The target is a PqqD family protein from Schekmanbacteria bacterium.

Target sequence: MKTKLLERVPVPSEKILSRIENAKAVIFDDSVGEPYLLNETGTLIWQLCDGNLKIKEIIEILCQQFEDDPSRIEKEVLDFIDKLKEKKIISLE

Starting minibinder: SEEEKKKYKKEKRKEIKKGLKEYREAKKKGKSLKELKQILYNILKYMSLLLDDGTEEPFEVKVEKMKKEDPEFKKFAEEAEEIKEDIESQ

All structures and binding outcomes below are computational estimates, and none has been measured.

The first step is K6Y, which scores about level with the starting design. Position 6 lies in the binder's first helix, where neither lysine nor tyrosine keeps up a contact with the target. Trading a charge for an aromatic ring here leaves the starting design as the incumbent.

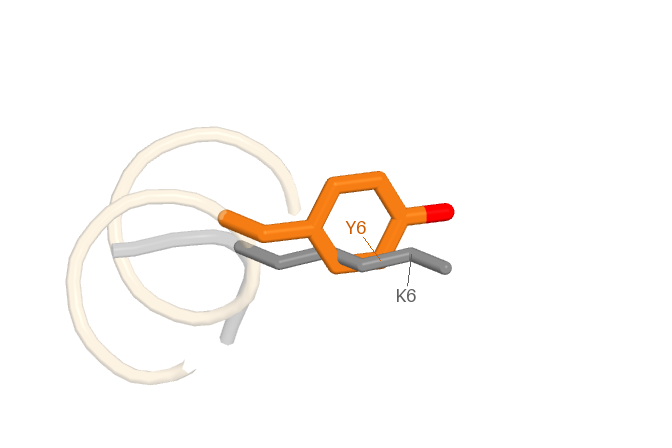
K6Y, with the old side chain in gray and the new one in orange; target residues, blue in these close-ups, are too distant to be drawn here. Only one of the repeated predictions is pictured each time, with dashes for its possible hydrogen bonds; some don't hold up in repeat predictions, and the text doesn't count them.

Next comes E60F, and the modelled interface improves. The original glutamate, in the binder's third helix, lies against the target's E34, putting like charges side by side. Phenylalanine keeps that contact without the charge, so relief of repulsion is a likely explanation. The binder's K84 also gains a hydrogen bond to the backbone of target V32. The design with F60 becomes the incumbent.

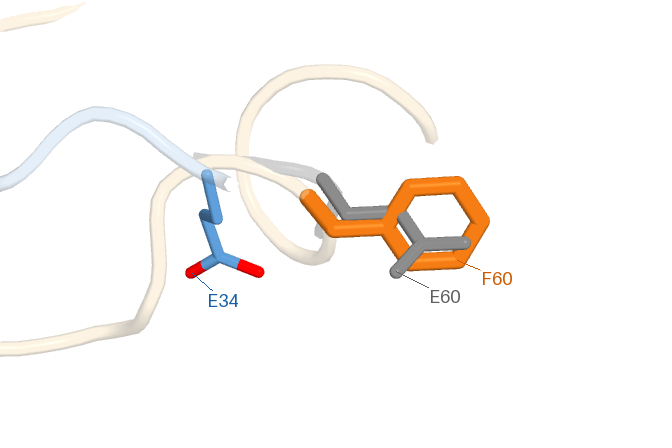
E60F beside the target's E34.

E88D, in the fourth helix, scores above the incumbent. The glutamate has no lasting contact with the target, while the shorter aspartate just grazes target S31. Meanwhile, the hydrogen bond from binder K84 to the backbone of target V32 disappears. These contacts do little to explain the gain, but D88 is carried forward alongside F60.

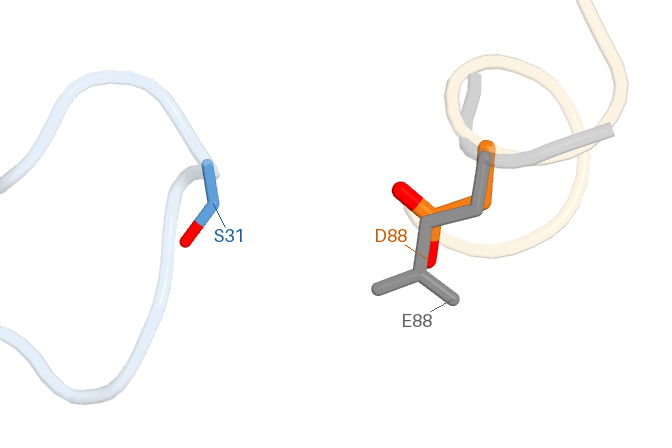
E88D and the target's S31.

For L44A, the predicted effect is negative. L44 projects from the binder's second helix onto the target's F28, a natural pairing of hydrophobic side chains. Alanine loses that contact and only brushes target V32 and P35. Binder Y41 and F60 pick up contacts with target D30 and G33, respectively, while binder K84 leaves target V32. The rearrangement apparently cannot make up for the missing bulk, and leucine stays.

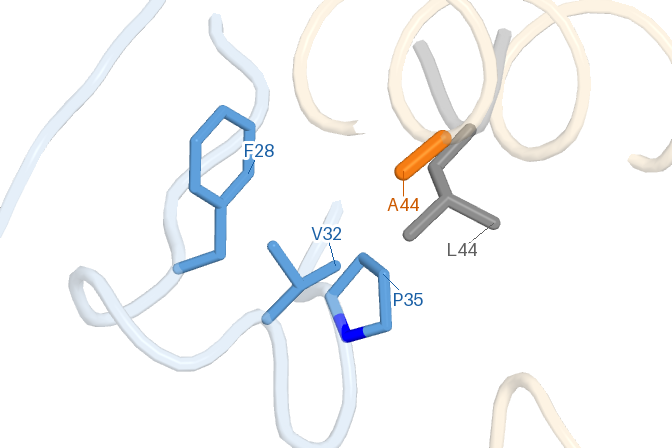
L44A with target residues F28, V32 and P35.

F59M scores far below the incumbent. In the third helix, F59 rests against the target's E34 and P35, and its backbone forms a hydrogen bond with E34. With methionine, the binder cannot be placed reliably on the target, so there are no new contacts to interpret. Aromatic rings often sit well against proline, and a flexible chain may be a poor substitute for that flat surface.

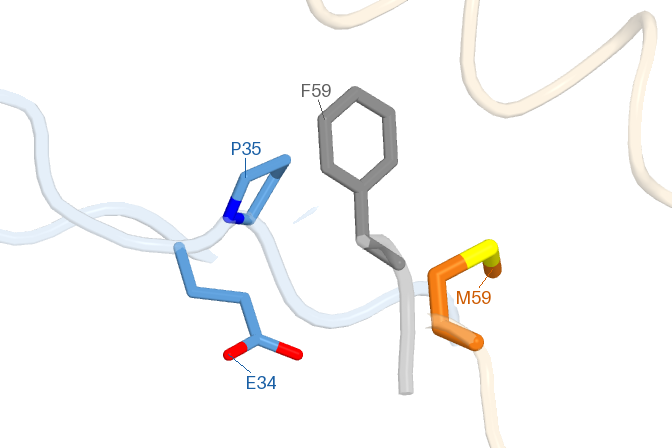
F59M laid onto the earlier design's pose, with the target's E34 and P35.

With L44N, the modelled interface deteriorates sharply, and no dependable arrangement of the complex emerges. Asparagine is close to leucine in size, but it offers a polar amide where leucine meets the ring of target F28. Taken with the alanine result, this suggests that position 44 needs both reach and hydrophobic character. The incumbent is unchanged.

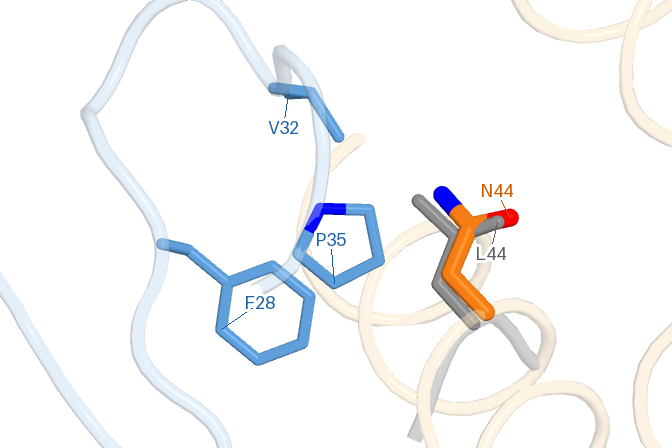
L44N laid onto the earlier design's pose, with target residues F28, V32 and P35.

L49K is computed to be strongly unfavorable. L49, in the second helix, lies against the target's E21 and K24, whose side chains have nonpolar stretches beneath their charged tips. A lysine might in principle pair with E21, but it would also bring positive charge near K24. The variant's position on the target is too uncertain to test that explanation, and leucine is retained.

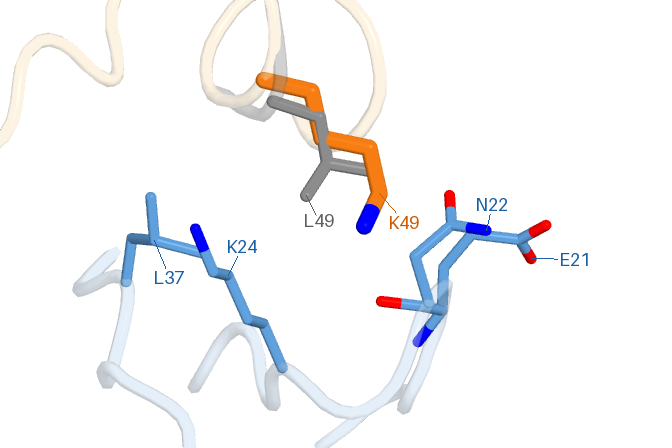
L49K laid onto the earlier design's pose, with the target's E21, N22, K24 and L37.

The next step, F59L, has a large negative predicted effect. Leucine is hydrophobic, yet like methionine it leaves the complex without a trustworthy model. Both replacements remove the ring that lies against target E34 and P35, which suggests that the shape or aromatic character of phenylalanine matters beyond its greasiness. F59 remains.

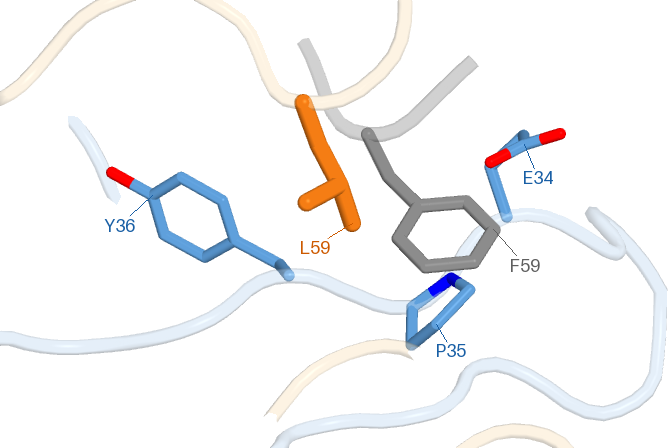
F59L near target residues E34, P35 and Y36.

D52E scores well below the incumbent, by a large margin. D52 sits in the loop after the binder's second helix, forming a salt bridge with target K24 and touching target L37. Glutamate preserves the charge and adds only one methylene, but the binding arrangement can no longer be predicted with confidence. The site may need aspartate's exact reach, or the loop may depend on it for its shape.

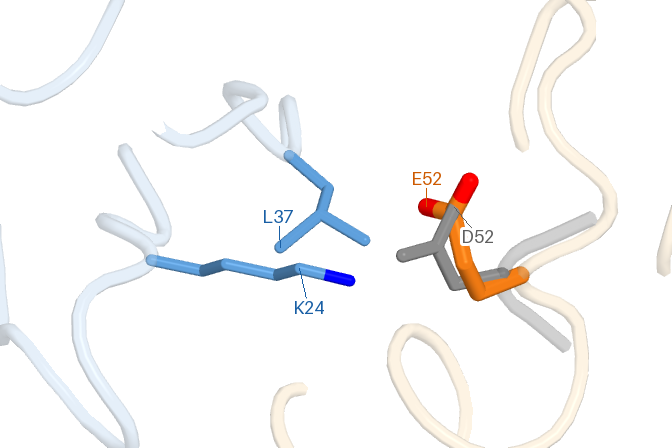
D52E with the target's K24 and L37.

For D88A, the modelled interface deteriorates. The light touch on target S31 goes, and so do the contacts of binder F60 with target E34 and binder K84 with target V32. Aspartate now outscores both a longer acid and a small neutral residue here. It may help the neighboring parts of the binder settle against this target loop, although its own contact is too faint to establish that. D88 is kept.

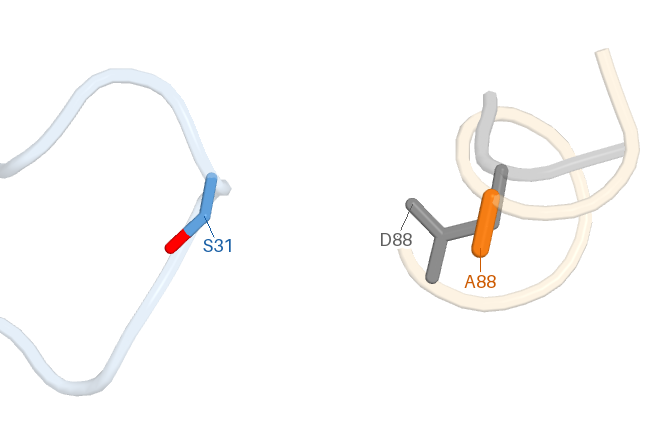
D88A and the target's S31.

Y41N is computed to be highly unfavorable. From the second helix, Y41 spreads across the target's L17, R19, F28 and V32 and makes a hydrogen bond to the backbone of target D29. Asparagine can form hydrogen bonds too, but it is much shorter and has no broad face to cover this largely hydrophobic patch. That probably explains why the variant finds no convincing placement, and tyrosine stays.

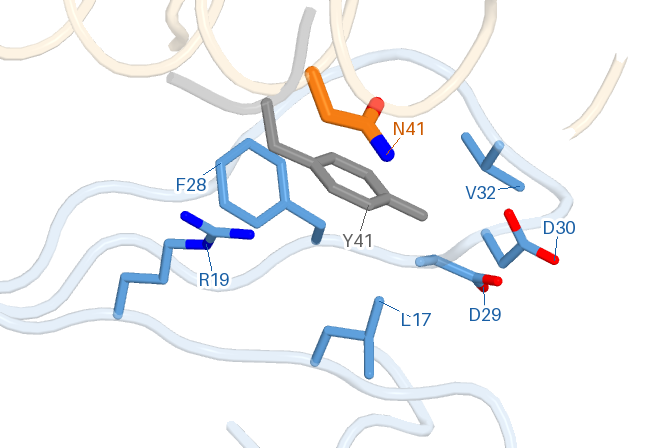
Y41N among target residues L17, R19, F28, D29, D30 and V32.

With F60H, the predicted effect is about neutral. Histidine maintains the contact with target E34 and adds a hydrogen bond to it, while binder K84 loses touch with target V32. Either ring seems acceptable, consistent with the idea that the earlier gain came from removing a negative charge beside E34. The extra hydrogen bond brings no net advantage, so the incumbent keeps phenylalanine.

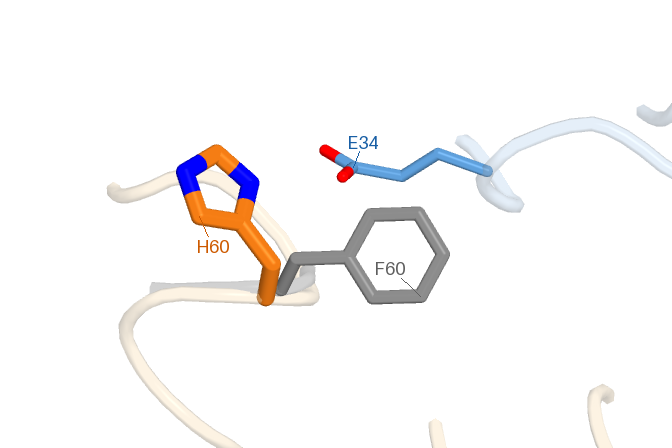
F60H beside the target's E34.

Q38E has a positive predicted effect. Glutamine at this position in the second helix already forms a hydrogen bond with the target's R19. Glutamate has nearly the same shape and turns that interaction into a salt bridge, plausibly adding charge attraction without demanding more room. The backbone of binder F60 also gains a hydrogen bond to target E34. E38 joins F60 and D88 in the new incumbent.

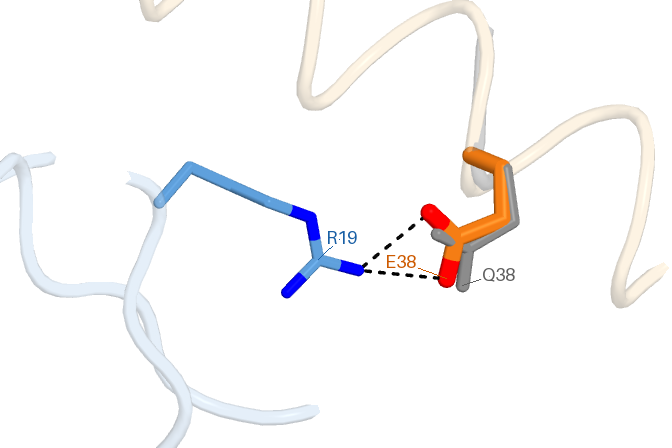
Q38E with the target's R19.

K6Y, now made on the design carrying E38, scores about the same as the incumbent. As before, neither side chain has a persistent partner on the target. This part of the first helix appears to contribute little to recognition, and the replacement is not adopted.

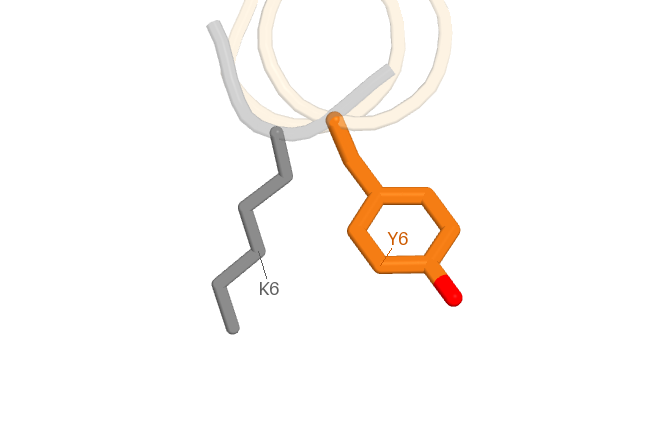
K6Y, with no target residue near enough to be drawn.

L44A is also repeated on this background, and it scores below the incumbent. Alanine makes only glancing contact with target F28 and P35. Binder Y41 shifts its hydrogen bond from the backbone of target D29 to that of D30, binder L49 loses target K24, and binder F60 loses its backbone hydrogen bond to target E34. The spread of these changes suggests that L44 helps seat the wider interface, and it is again retained.

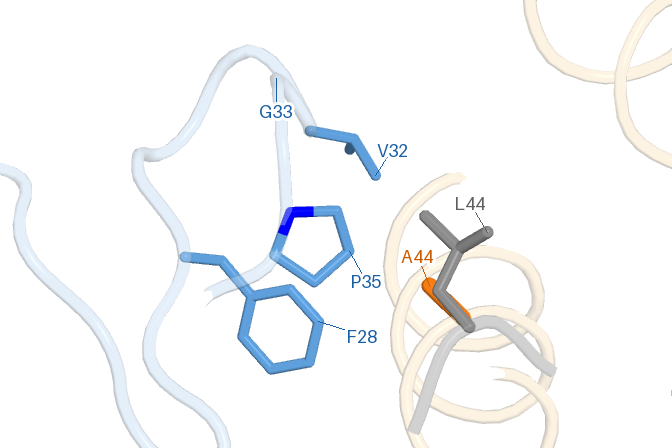
L44A with target residues F28, V32, G33 and P35.

With K45E, the modelled interface deteriorates severely. K45, in the second helix, lies against target E21 and V26 and forms a salt bridge with E21. Glutamate instead pairs with target R19, but its negative charge remains close to E21. In the binder's first helix, Y8 gains a hydrogen bond to E21, and K12 swaps its hydrogen bond with target N22 for a salt bridge with E21.

At the same time, binder L44 comes away from target F28, and binder Y46 from target E21. Repulsion and disturbed packing seem to outweigh the new polar interactions, so K45 stays.

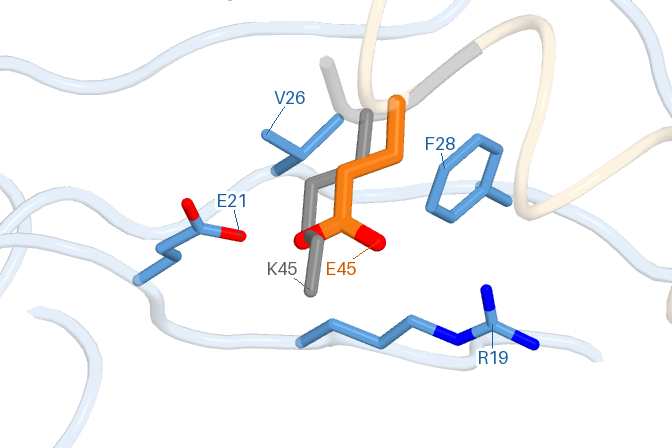
K45E among the target's R19, E21, V26 and F28.

L49H is computed to be unfavorable. Histidine still reaches target E21 but loses leucine's contact with target K24, and binder K12 again leaves target N22 for a salt bridge with E21. The setback is smaller than with lysine. Together the two variants suggest that a nonpolar side chain fits best against these charged target residues, and leucine is kept.

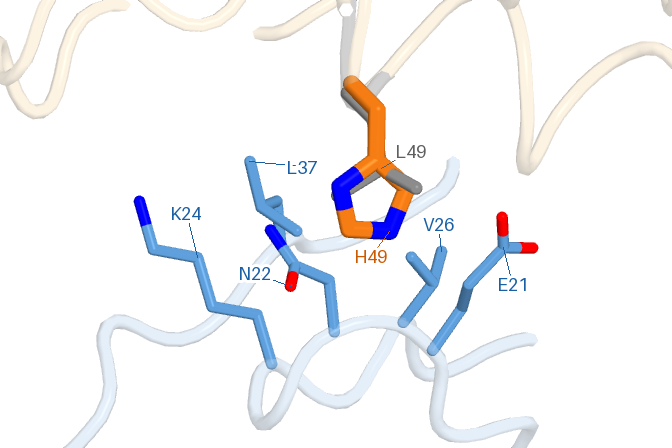
L49H with target residues E21, N22, K24, V26 and L37.

For E56P, the predicted effect is strongly negative. E56, in the loop leading to the binder's third helix, forms a salt bridge with K83 on a target helix. Proline makes no stable contact, and the hydrogen bonds from binder Y41 to the backbone of target D29 and from the backbone of binder F60 to target E34 vanish too. Proline both removes the charge and restricts the backbone, so either change could be responsible. The incumbent keeps E56.

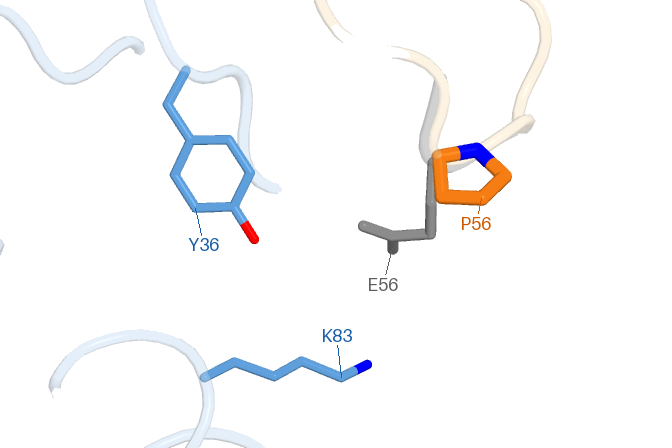
E56P with the target's Y36 and K83.

The best design of the run is therefore Q38E/E60F/E88D, which scores far above the starting minibinder and has a confidently predicted interface.

Final sequence: SEEEKKKYKKEKRKEIKKGLKEYREAKKKGKSLKELKEILYNILKYMSLLLDDGTEEPFFVKVEKMKKEDPEFKKFAEEAEEIKEDIDSQ

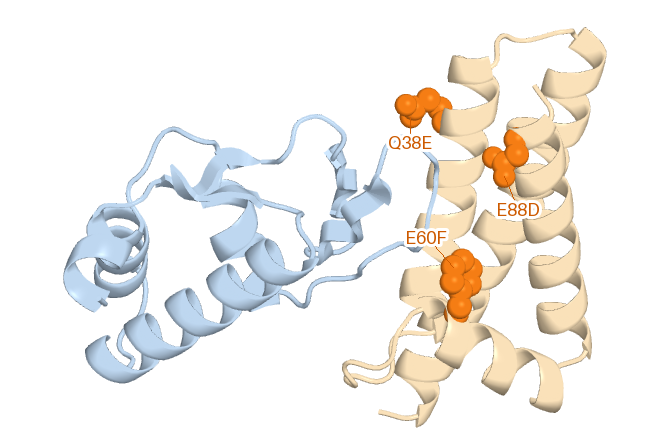
The final complex, with the target in pale blue, the binder in pale orange and the side chains that differ from the start as orange spheres.

Against this target, the predictions favor a second helix that covers the patch around target L17, F28 and V32 with substantial side chains: a broad aromatic at binder position 41 and a hydrophobic residue with leucine's reach at 44. They also favor leucine at binder position 49, against target E21 and K24, and phenylalanine at 59, against target E34 and P35. Smaller or more polar residues fare poorly wherever they are tried at these positions, and at 59 even methionine and leucine fall far short.

Around these contacts, the predictions favor charges matched to their partners: binder E38 with target R19, binder K45 with target E21, binder D52 with target K24, and binder E56 with target K83. Beside target E34, binder position 60 does better with a ring, either phenylalanine or histidine, than with an acid. Aspartate is preferred at binder position 88 for reasons that remain unclear, while position 6 is indifferent to lysine or tyrosine.

The changes to avoid, according to the models, are placing negative charge next to target E21 or E34, lengthening the acid at binder position 52, and putting proline at 56. A new hydrogen bond or salt bridge looks most promising when it leaves the surrounding packing intact.